The target, a bacterial PilT protein domain protein: MKLLLDTHIVLWWLGMPERLRPEVHRTIADSDNLVFFSAVNSWEIAIKVSLGKLPVLDLEEMHRDLEKDYIRPLPVLPEHTQALVDLPWLHKDPFDRLLLAQAQHEELTLVTRDEAILAYPVSLLQG

The starting binder, a nanobody numbered sequentially along its chain: EVQLVESGGGVVQPGGSLRLSCVASRINFSILSMAWYRQTPGNQRDWLATITDFDFDSYADSVKGRFTVSRDNAKNTVYLQMNSLRPEDTALYYCRDRWFDYWGQGTLVTVSS

Modelled complex:
């Protein structure tokens, strides 16, 4: 499988793995799967830390820890932003919308627990 | 560890309105993404609405146009305004913190003549 992690899935993986469903944890850990985190994940965390909505995090250390677990960085490309134009307005969160657009364009399965995005025609793994 | 307490439930006639509140305590930071659910006896909890920490709201089709979620960050409180209530809206209503997966204990709404 080719997976893209939602932001809170990234945080659970690193610091609260018990909140992941056991089968989802195994799927992310399986070396036969390609697993990505997005620059969108890092952007959302950085904004929320800077606004005092999340505790201070060392983002550079976070990125190194993900890569040590074979979770690869996925950059945001112009093609991903173009895909937003046709994405239905079922959900208004711009971070989630860009993740959905990346997952759709790159044919990735988005790992999330957000019920608000389950209606999108994107491959989803409920985390 | 976050604690969530719902309130504002009660008995209301069909077509009536109620406003539920969910107060979060023991938070070092502002409340994040919050959601409302409801449950009838013998059934799973049904998702109703979500509001993010940037005030982006989303709704289940069953309540769209009748229910409105909102937040007051100064009070660490999320609200569910329920209008045009129907007997099928009778349920136990819960709030949930999506980021840390905490649940409240619920507040009962009964819609009956």
């Amino acid at each position: 499988m080719k997976l893209l992690l939602d932001t809170h899935i990234v945080l659970w993986w690193l610091g609260m793995p018990e909140r992941l469903r056991p089968e989802v944890h195994r799927t992310i850990a399986d070396s036969d799967n390609l697993v990505f985190f997005s620059a969108v994940n890092s952007w959302e965390i950085a904004i929320k830390v800077s606004l005092g909505k999340l505790p201070v995090l060392d983002l550079e250390e976070m990125h190194r820890d993900l890569e040590k677990d074979y979770i690869r960085p996925l950059p945001v490309l112009p093609e991903h932003t173009q895909a937003l134009v046709d994405l239905p307005w079922l959900h208004k969160d711009p971070f989630d919308r860009l993740l959905l657009a990346q997952a759709q364009h790159e044919e990735l399965t988005l790992v999330t627990r957000d019920e608000a995005i389950l209606a999108y025609p994107v491959s989803l793994l409920q985390g | 560890e976050v604690q969530l307490v719902e309130s504002g439930g009660g008995v209301v006639q069909p077509g009536g309105s109620l406003r539920l509140s969910c107060v979060a305590s023991r938070i070092n930071f502002s409340i994040l993404s919050m959601a409302w659910y409801r449950q009838t006896p013998g059934n799973q909890r049904d998702w109703l609405a979500t509001i993010t920490d940037f005030d982006f709201d989303s709704y289940a089709d069953s309540v769209k146009g009748r229910f409105t979620v909102s937040r007051d960050n100064a009070k660490n409180t999320v609200y569910l305004q329920m209008n045009s209530l129907r007997p099928e809206d009778t349920a136990l209503y819960y709030c949930r913190d999506r980021w840390f997966d905490y649940w409240g204990q619920g507040t009962l709404v009964t819609v009956s003549s």

The site on the target spanned helices and loops. It included a largely nonpolar patch around His8, Leu11, Trp12 and Leu54, the basic residues Arg19, Lys48, Lys53 and Arg113, and the acidic residues Asp93, Asp96, Asp114 and Glu115. All three of the nanobody's CDR loops met it, as did framework residues Tyr37 and Trp47. Every structure and binding outcome here came from computation rather than experiment.

The starting nanobody served as the current lead for round 1, in which Ser30Glu + Thr52Ala + Arg98Thr was a probable impairment. The binder's Ser30 had grazed target Lys53, Thr52 had rested against target Asp93, and Arg98 had formed a salt bridge with target Asp114. The variant had no reliable modelled pose, and no single substitution could be blamed.

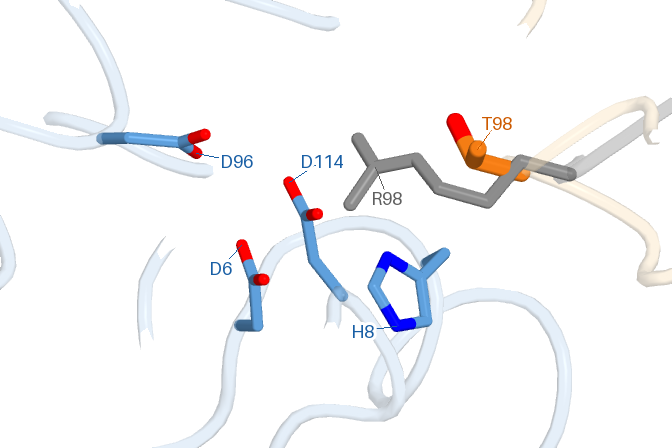
Arg98Thr near target His8, Asp96 and Asp114, with the old side chain gray, the new one orange and target residues blue. In every panel, a dashed line is a polar contact in that particular model; the discussion ignores those that don't recur across predictions.

The short version for Phe100Asp, in round 2, was likely worse binding. Phe100 in CDR3 had made a backbone hydrogen bond to target Arg19, which aspartate could in principle have kept. No dependable pose emerged, and the contacts did not explain the loss.

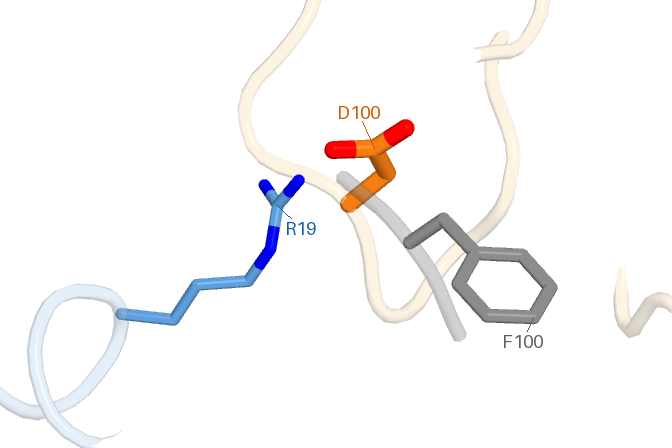
Phe100Asp, overlaid on the earlier pose, beside target Arg19.

In round 3, Phe54Ile + Asp57Gly + Tyr102Leu was predicted to be unfavorable. In CDR2, Phe54 had packed against target Leu51 and Phe95, and Asp57 had paired with target Lys92; Tyr102 in CDR3 only brushed target Arg19. The variant could not be placed confidently, perhaps because it gave up both an aromatic contact and a charge pair.

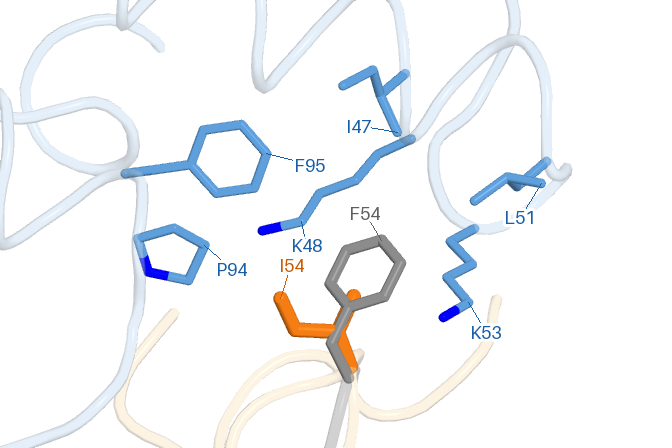
Phe54Ile near target Ile47, Leu51 and Phe95.

Round 4 brought Ser33Lys + Arg98Leu + Phe100Tyr, which was expected to help binding. Ser33 in CDR1 had made no steady contact, whereas lysine formed salt bridges with target Asp93, Asp96 and Asp114, a natural match for clustered carboxylates. Leu98 gave up arginine's bridge to Asp114 and touched the target only lightly. Tyr100 kept the backbone bond to target Arg19 and added packing on target Met16. The credit could not be divided, and all three were carried forward in the current lead.

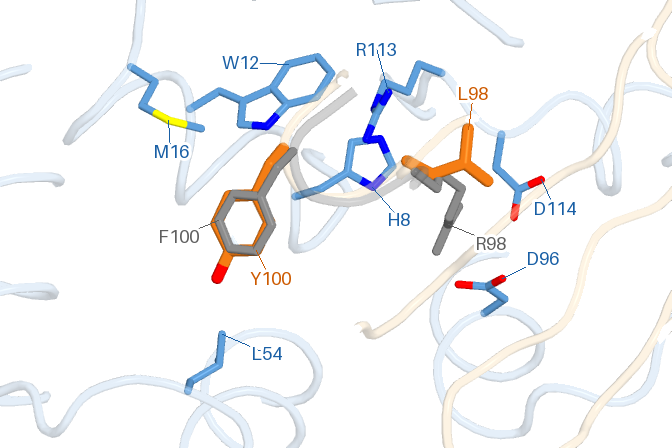
Arg98Leu and Phe100Tyr among target His8, Trp12, Met16, Arg113 and Asp114.

Asp53Phe, in round 5, greatly weakened predicted binding. The binder's Asp53 in CDR2 had formed salt bridges with target Lys48 and Lys53, along with packing and a backbone hydrogen bond to the latter. Phenylalanine gave no credible pose, presumably because a bulky, uncharged ring could not satisfy the two lysines.

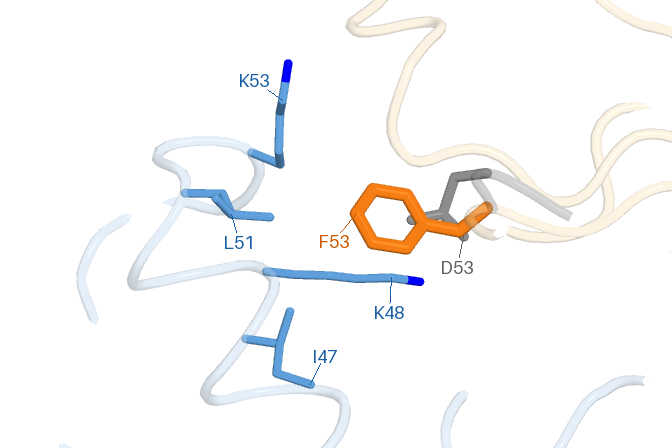
Asp53Phe beside target Lys48, Leu51 and Lys53.

Round 6's Leu98Asp was a probable impairment. Leu98 in CDR3 had lain lightly against target His8, Trp12, Arg113 and Asp114, and the variant's placement was uncertain. A carboxylate so near the target's Asp114 may have been repelled.

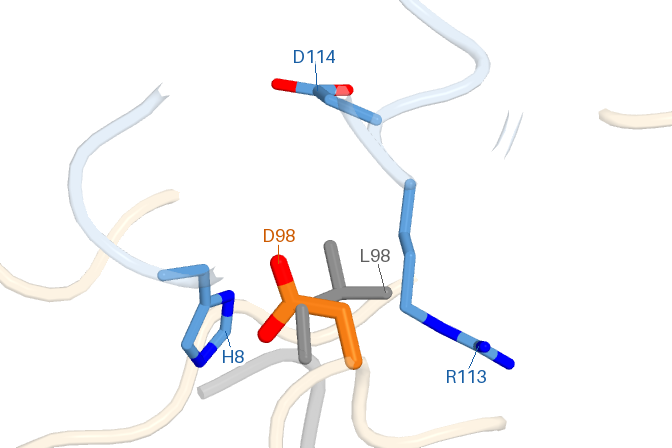
Leu98Asp near target His8, Arg113 and Asp114.

For Asp53His + Phe56Gly + Ser58Val, in round 7, the short version was likely much worse binding. These CDR2 substitutions removed the acid that paired with the target's lysines and the ring that covered target Lys92, Asp93 and Pro94; Ser58 had been only a marginal contact. No trustworthy pose remained. Losing Asp53 was a plausible cause, given round 5, but was not isolated here.

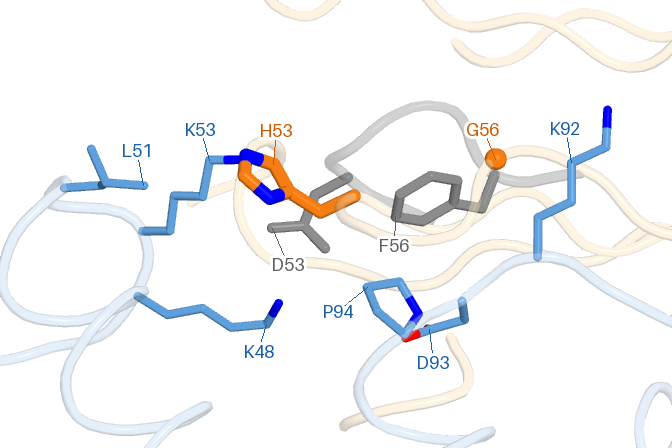
Asp53His and Phe56Gly, overlaid on the earlier pose, near target Lys48, Lys53, Lys92, Asp93 and Pro94.

Tyr100Pro was computed to be unfavorable in round 8. Tyr100 had packed on target Met16 and bonded through its backbone to target Arg19. Proline lacks both the aromatic ring and an amide hydrogen, and it constrains a loop, any of which might explain why the model found no convincing pose.

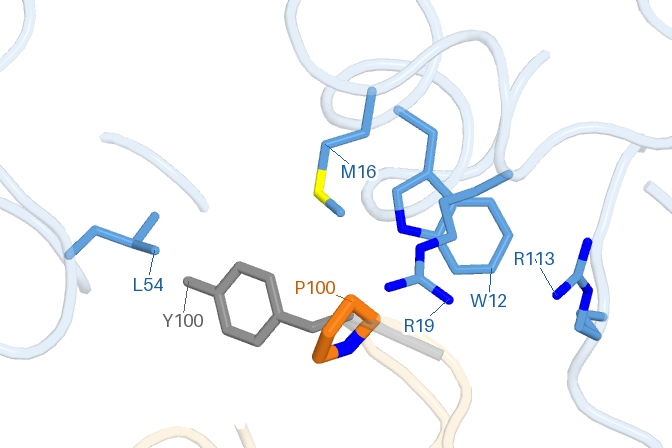
Tyr100Pro near target Trp12, Met16 and Arg19.

Round 9 turned to Arg96Tyr, which was predicted to help binding greatly. The binder's Arg96 in CDR3 had bridged to target Glu115 but sat close to the like-charged target Arg113. Tyrosine only skimmed target Trp12 and Arg113, so the gain probably came partly from relieved repulsion and partly from neighbors settling differently. The binder's Leu98 now packed on target His8, and its Asp101 gained a salt bridge to target Arg19, although hydrogen bonds from Tyr37 and Tyr100 were lost. Tyr96 joined the current lead.

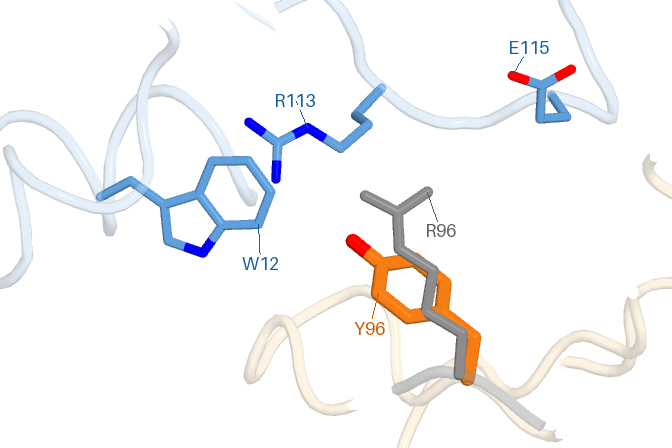
Arg96Tyr beside target Trp12, Arg113 and Glu115.

In round 10, Ser30Arg + Phe56Arg + Asp101Tyr sharply weakened modelled binding and left no reliable pose. Ser30 had packed against target Lys53 and Phe56 against target Lys92 to Pro94, so both arginines were introduced near lysines. Asp101 had bridged target Arg19 and Arg113, which neutral tyrosine could not do. Any of these charge changes could have contributed.

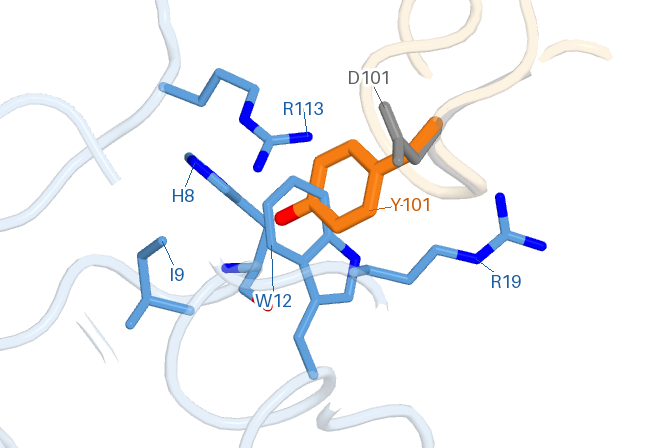
Asp101Tyr, overlaid on the earlier pose, near target Trp12, Arg19 and Arg113.

Tyr96Arg + Leu98Lys + Tyr100Phe, in round 11, was a probable large impairment. Arg96 regained its bridge to target Glu115 and its uncomfortable proximity to target Arg113. Lys98 traded leucine's packing for another bridge to Glu115 and a hydrogen bond to Arg113's backbone. Phe100 packed on target Met16 and bonded to target Arg19, where tyrosine had by then been barely in contact, but the binder's Asp101 lost its bonds to Arg19. Reversing round 9 was a likely contributor, and the added salt bridges did not compensate.

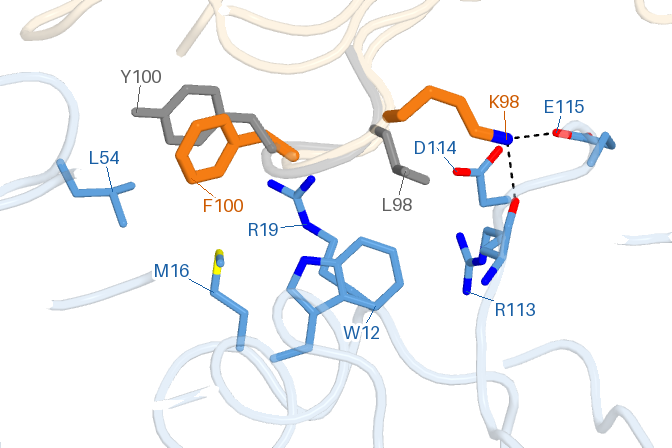
Leu98Lys and Tyr100Phe near target Met16, Arg19, Arg113 and Glu115.

The short version of round 12, Phe29Tyr + Trp99Ser + Asp101Gln, was likely far worse binding. Phe29 in CDR1 had rested on target Lys53 and Pro55, while Trp99 in CDR3 had nestled among target Thr7, His8, Leu11, Glu44, Lys48 and Leu54. Serine could hardly fill that space, and glutamine lacked Asp101's charge. With no confident placement, their separate effects stayed unknown.

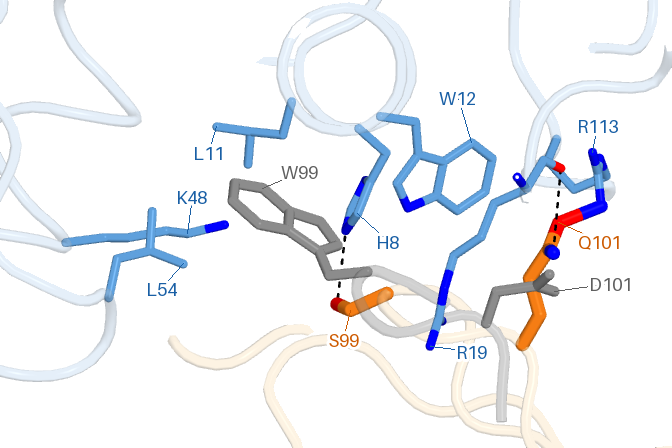
Trp99Ser and Asp101Gln near target His8, Leu11, Trp12, Arg19 and Arg113.

Trp99His alone, in round 13, was predicted to be strongly unfavorable. Histidine kept the backbone hydrogen bond to target Trp12, but of tryptophan's broad packing only the contact with target Leu54 survived. The binder's Asp101 also lost its hold on target Arg19. The smaller, more polar ring apparently left the pocket underfilled.

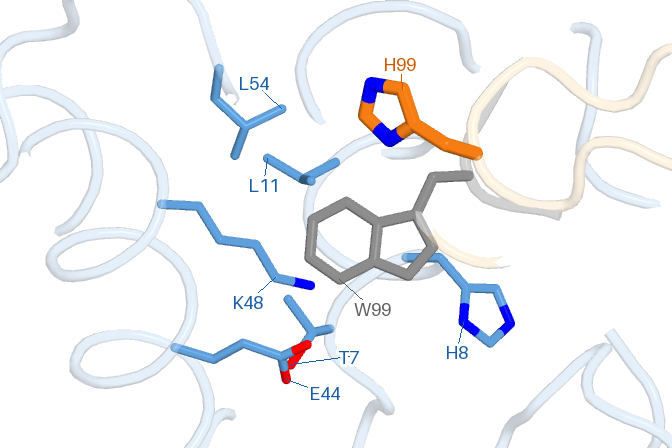
Trp99His among target Thr7, His8, Leu11, Glu44, Lys48 and Leu54.

Round 14 concerned Tyr96Ser, which was expected to hurt binding badly. Tyr96 had made only glancing contact with target Trp12 and Arg113, yet serine yielded no dependable pose. Since serine is also uncharged, avoiding repulsion seemed insufficient. Tyrosine's bulk may have supported the loop, although its target contacts could not show that.

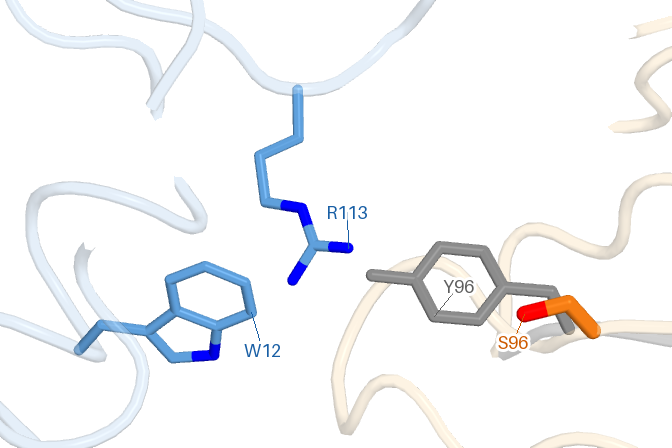
Tyr96Ser beside target Trp12 and Arg113.

Ser30Arg + Asp53Thr + Phe54Leu greatly weakened computed binding in round 15, and the pose was again uncertain. The substitutions put a positive charge where Ser30 had touched target Lys53, removed the acid bridging target Lys48 and Lys53, and shrank the side chain against target Leu51 and Phe95. The result fitted a need for Asp53 without singling it out.

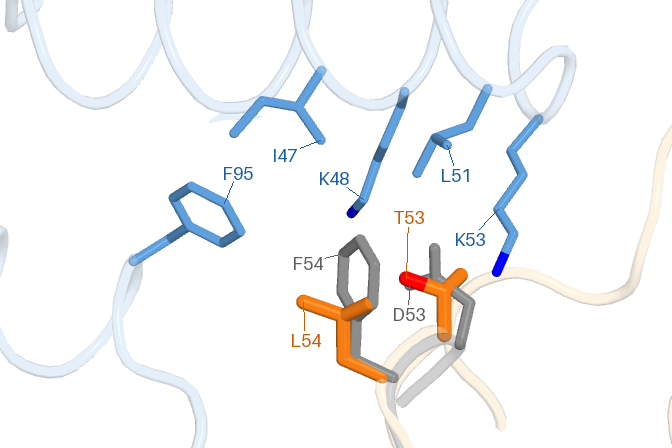
Asp53Thr and Phe54Leu near target Lys48, Leu51, Lys53 and Phe95.

In round 16, Leu98Phe was a probable large impairment. Phenylalanine still packed on target His8 and Asp114 but no longer on Arg113. The binder's Trp99 lost contact with target Glu44, and Asp101 lost its backbone bond to target Arg19, while a few contacts appeared elsewhere. The larger ring may have nudged CDR3 out of its best fit.

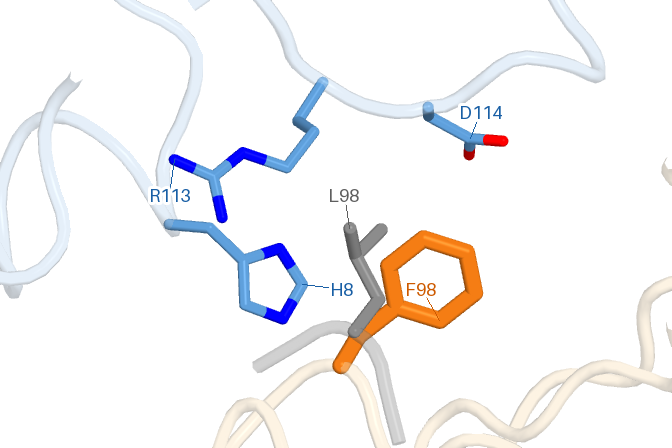
Leu98Phe beside target His8, Arg113 and Asp114.

The best design overall was the lead from round 9, carrying Ser33Lys + Arg96Tyr + Arg98Leu + Phe100Tyr. It had a confidently modelled interface and was predicted to bind far better than the starting nanobody.

Its sequence: EVQLVESGGGVVQPGGSLRLSCVASRINFSILKMAWYRQTPGNQRDWLATITDFDFDSYADSVKGRFTVSRDNAKNTVYLQMNSLRPEDTALYYCYDLWYDYWGQGTLVTVSS

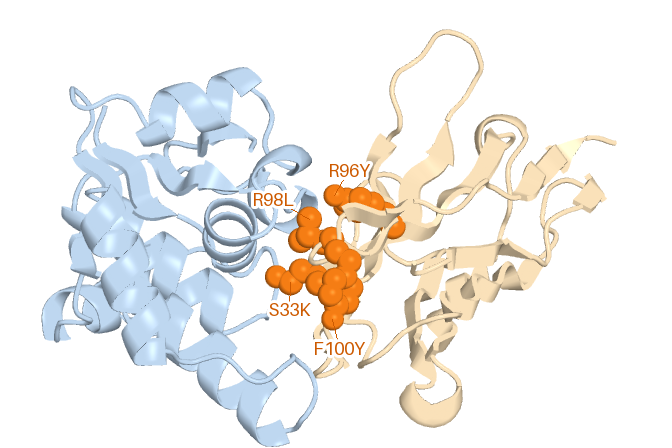
The whole final complex, with the target pale blue, the binder pale orange and side chains that differ from the start as orange spheres.

For this target, the predictions favored a binder with tryptophan at 99 to fill the pocket by target His8, Leu11 and Leu54, and aspartate at 53 to meet target Lys48 and Lys53. They also favored tyrosine at 96 over arginine or serine, leucine at 98 over aspartate or phenylalanine, and an aromatic residue at 100. Other features were changed only in combination and so were less certain: Lys33 facing the target's aspartate cluster, Asp101 between target Arg19 and Arg113, and the packing of Phe29, Phe54 and Phe56. The modelling argued against shrinking the tryptophan anchor, removing the acid at 53, crowding position 98, putting proline or aspartate at 100, and placing a positive charge at 96 beside target Arg113, even when it bought a salt bridge.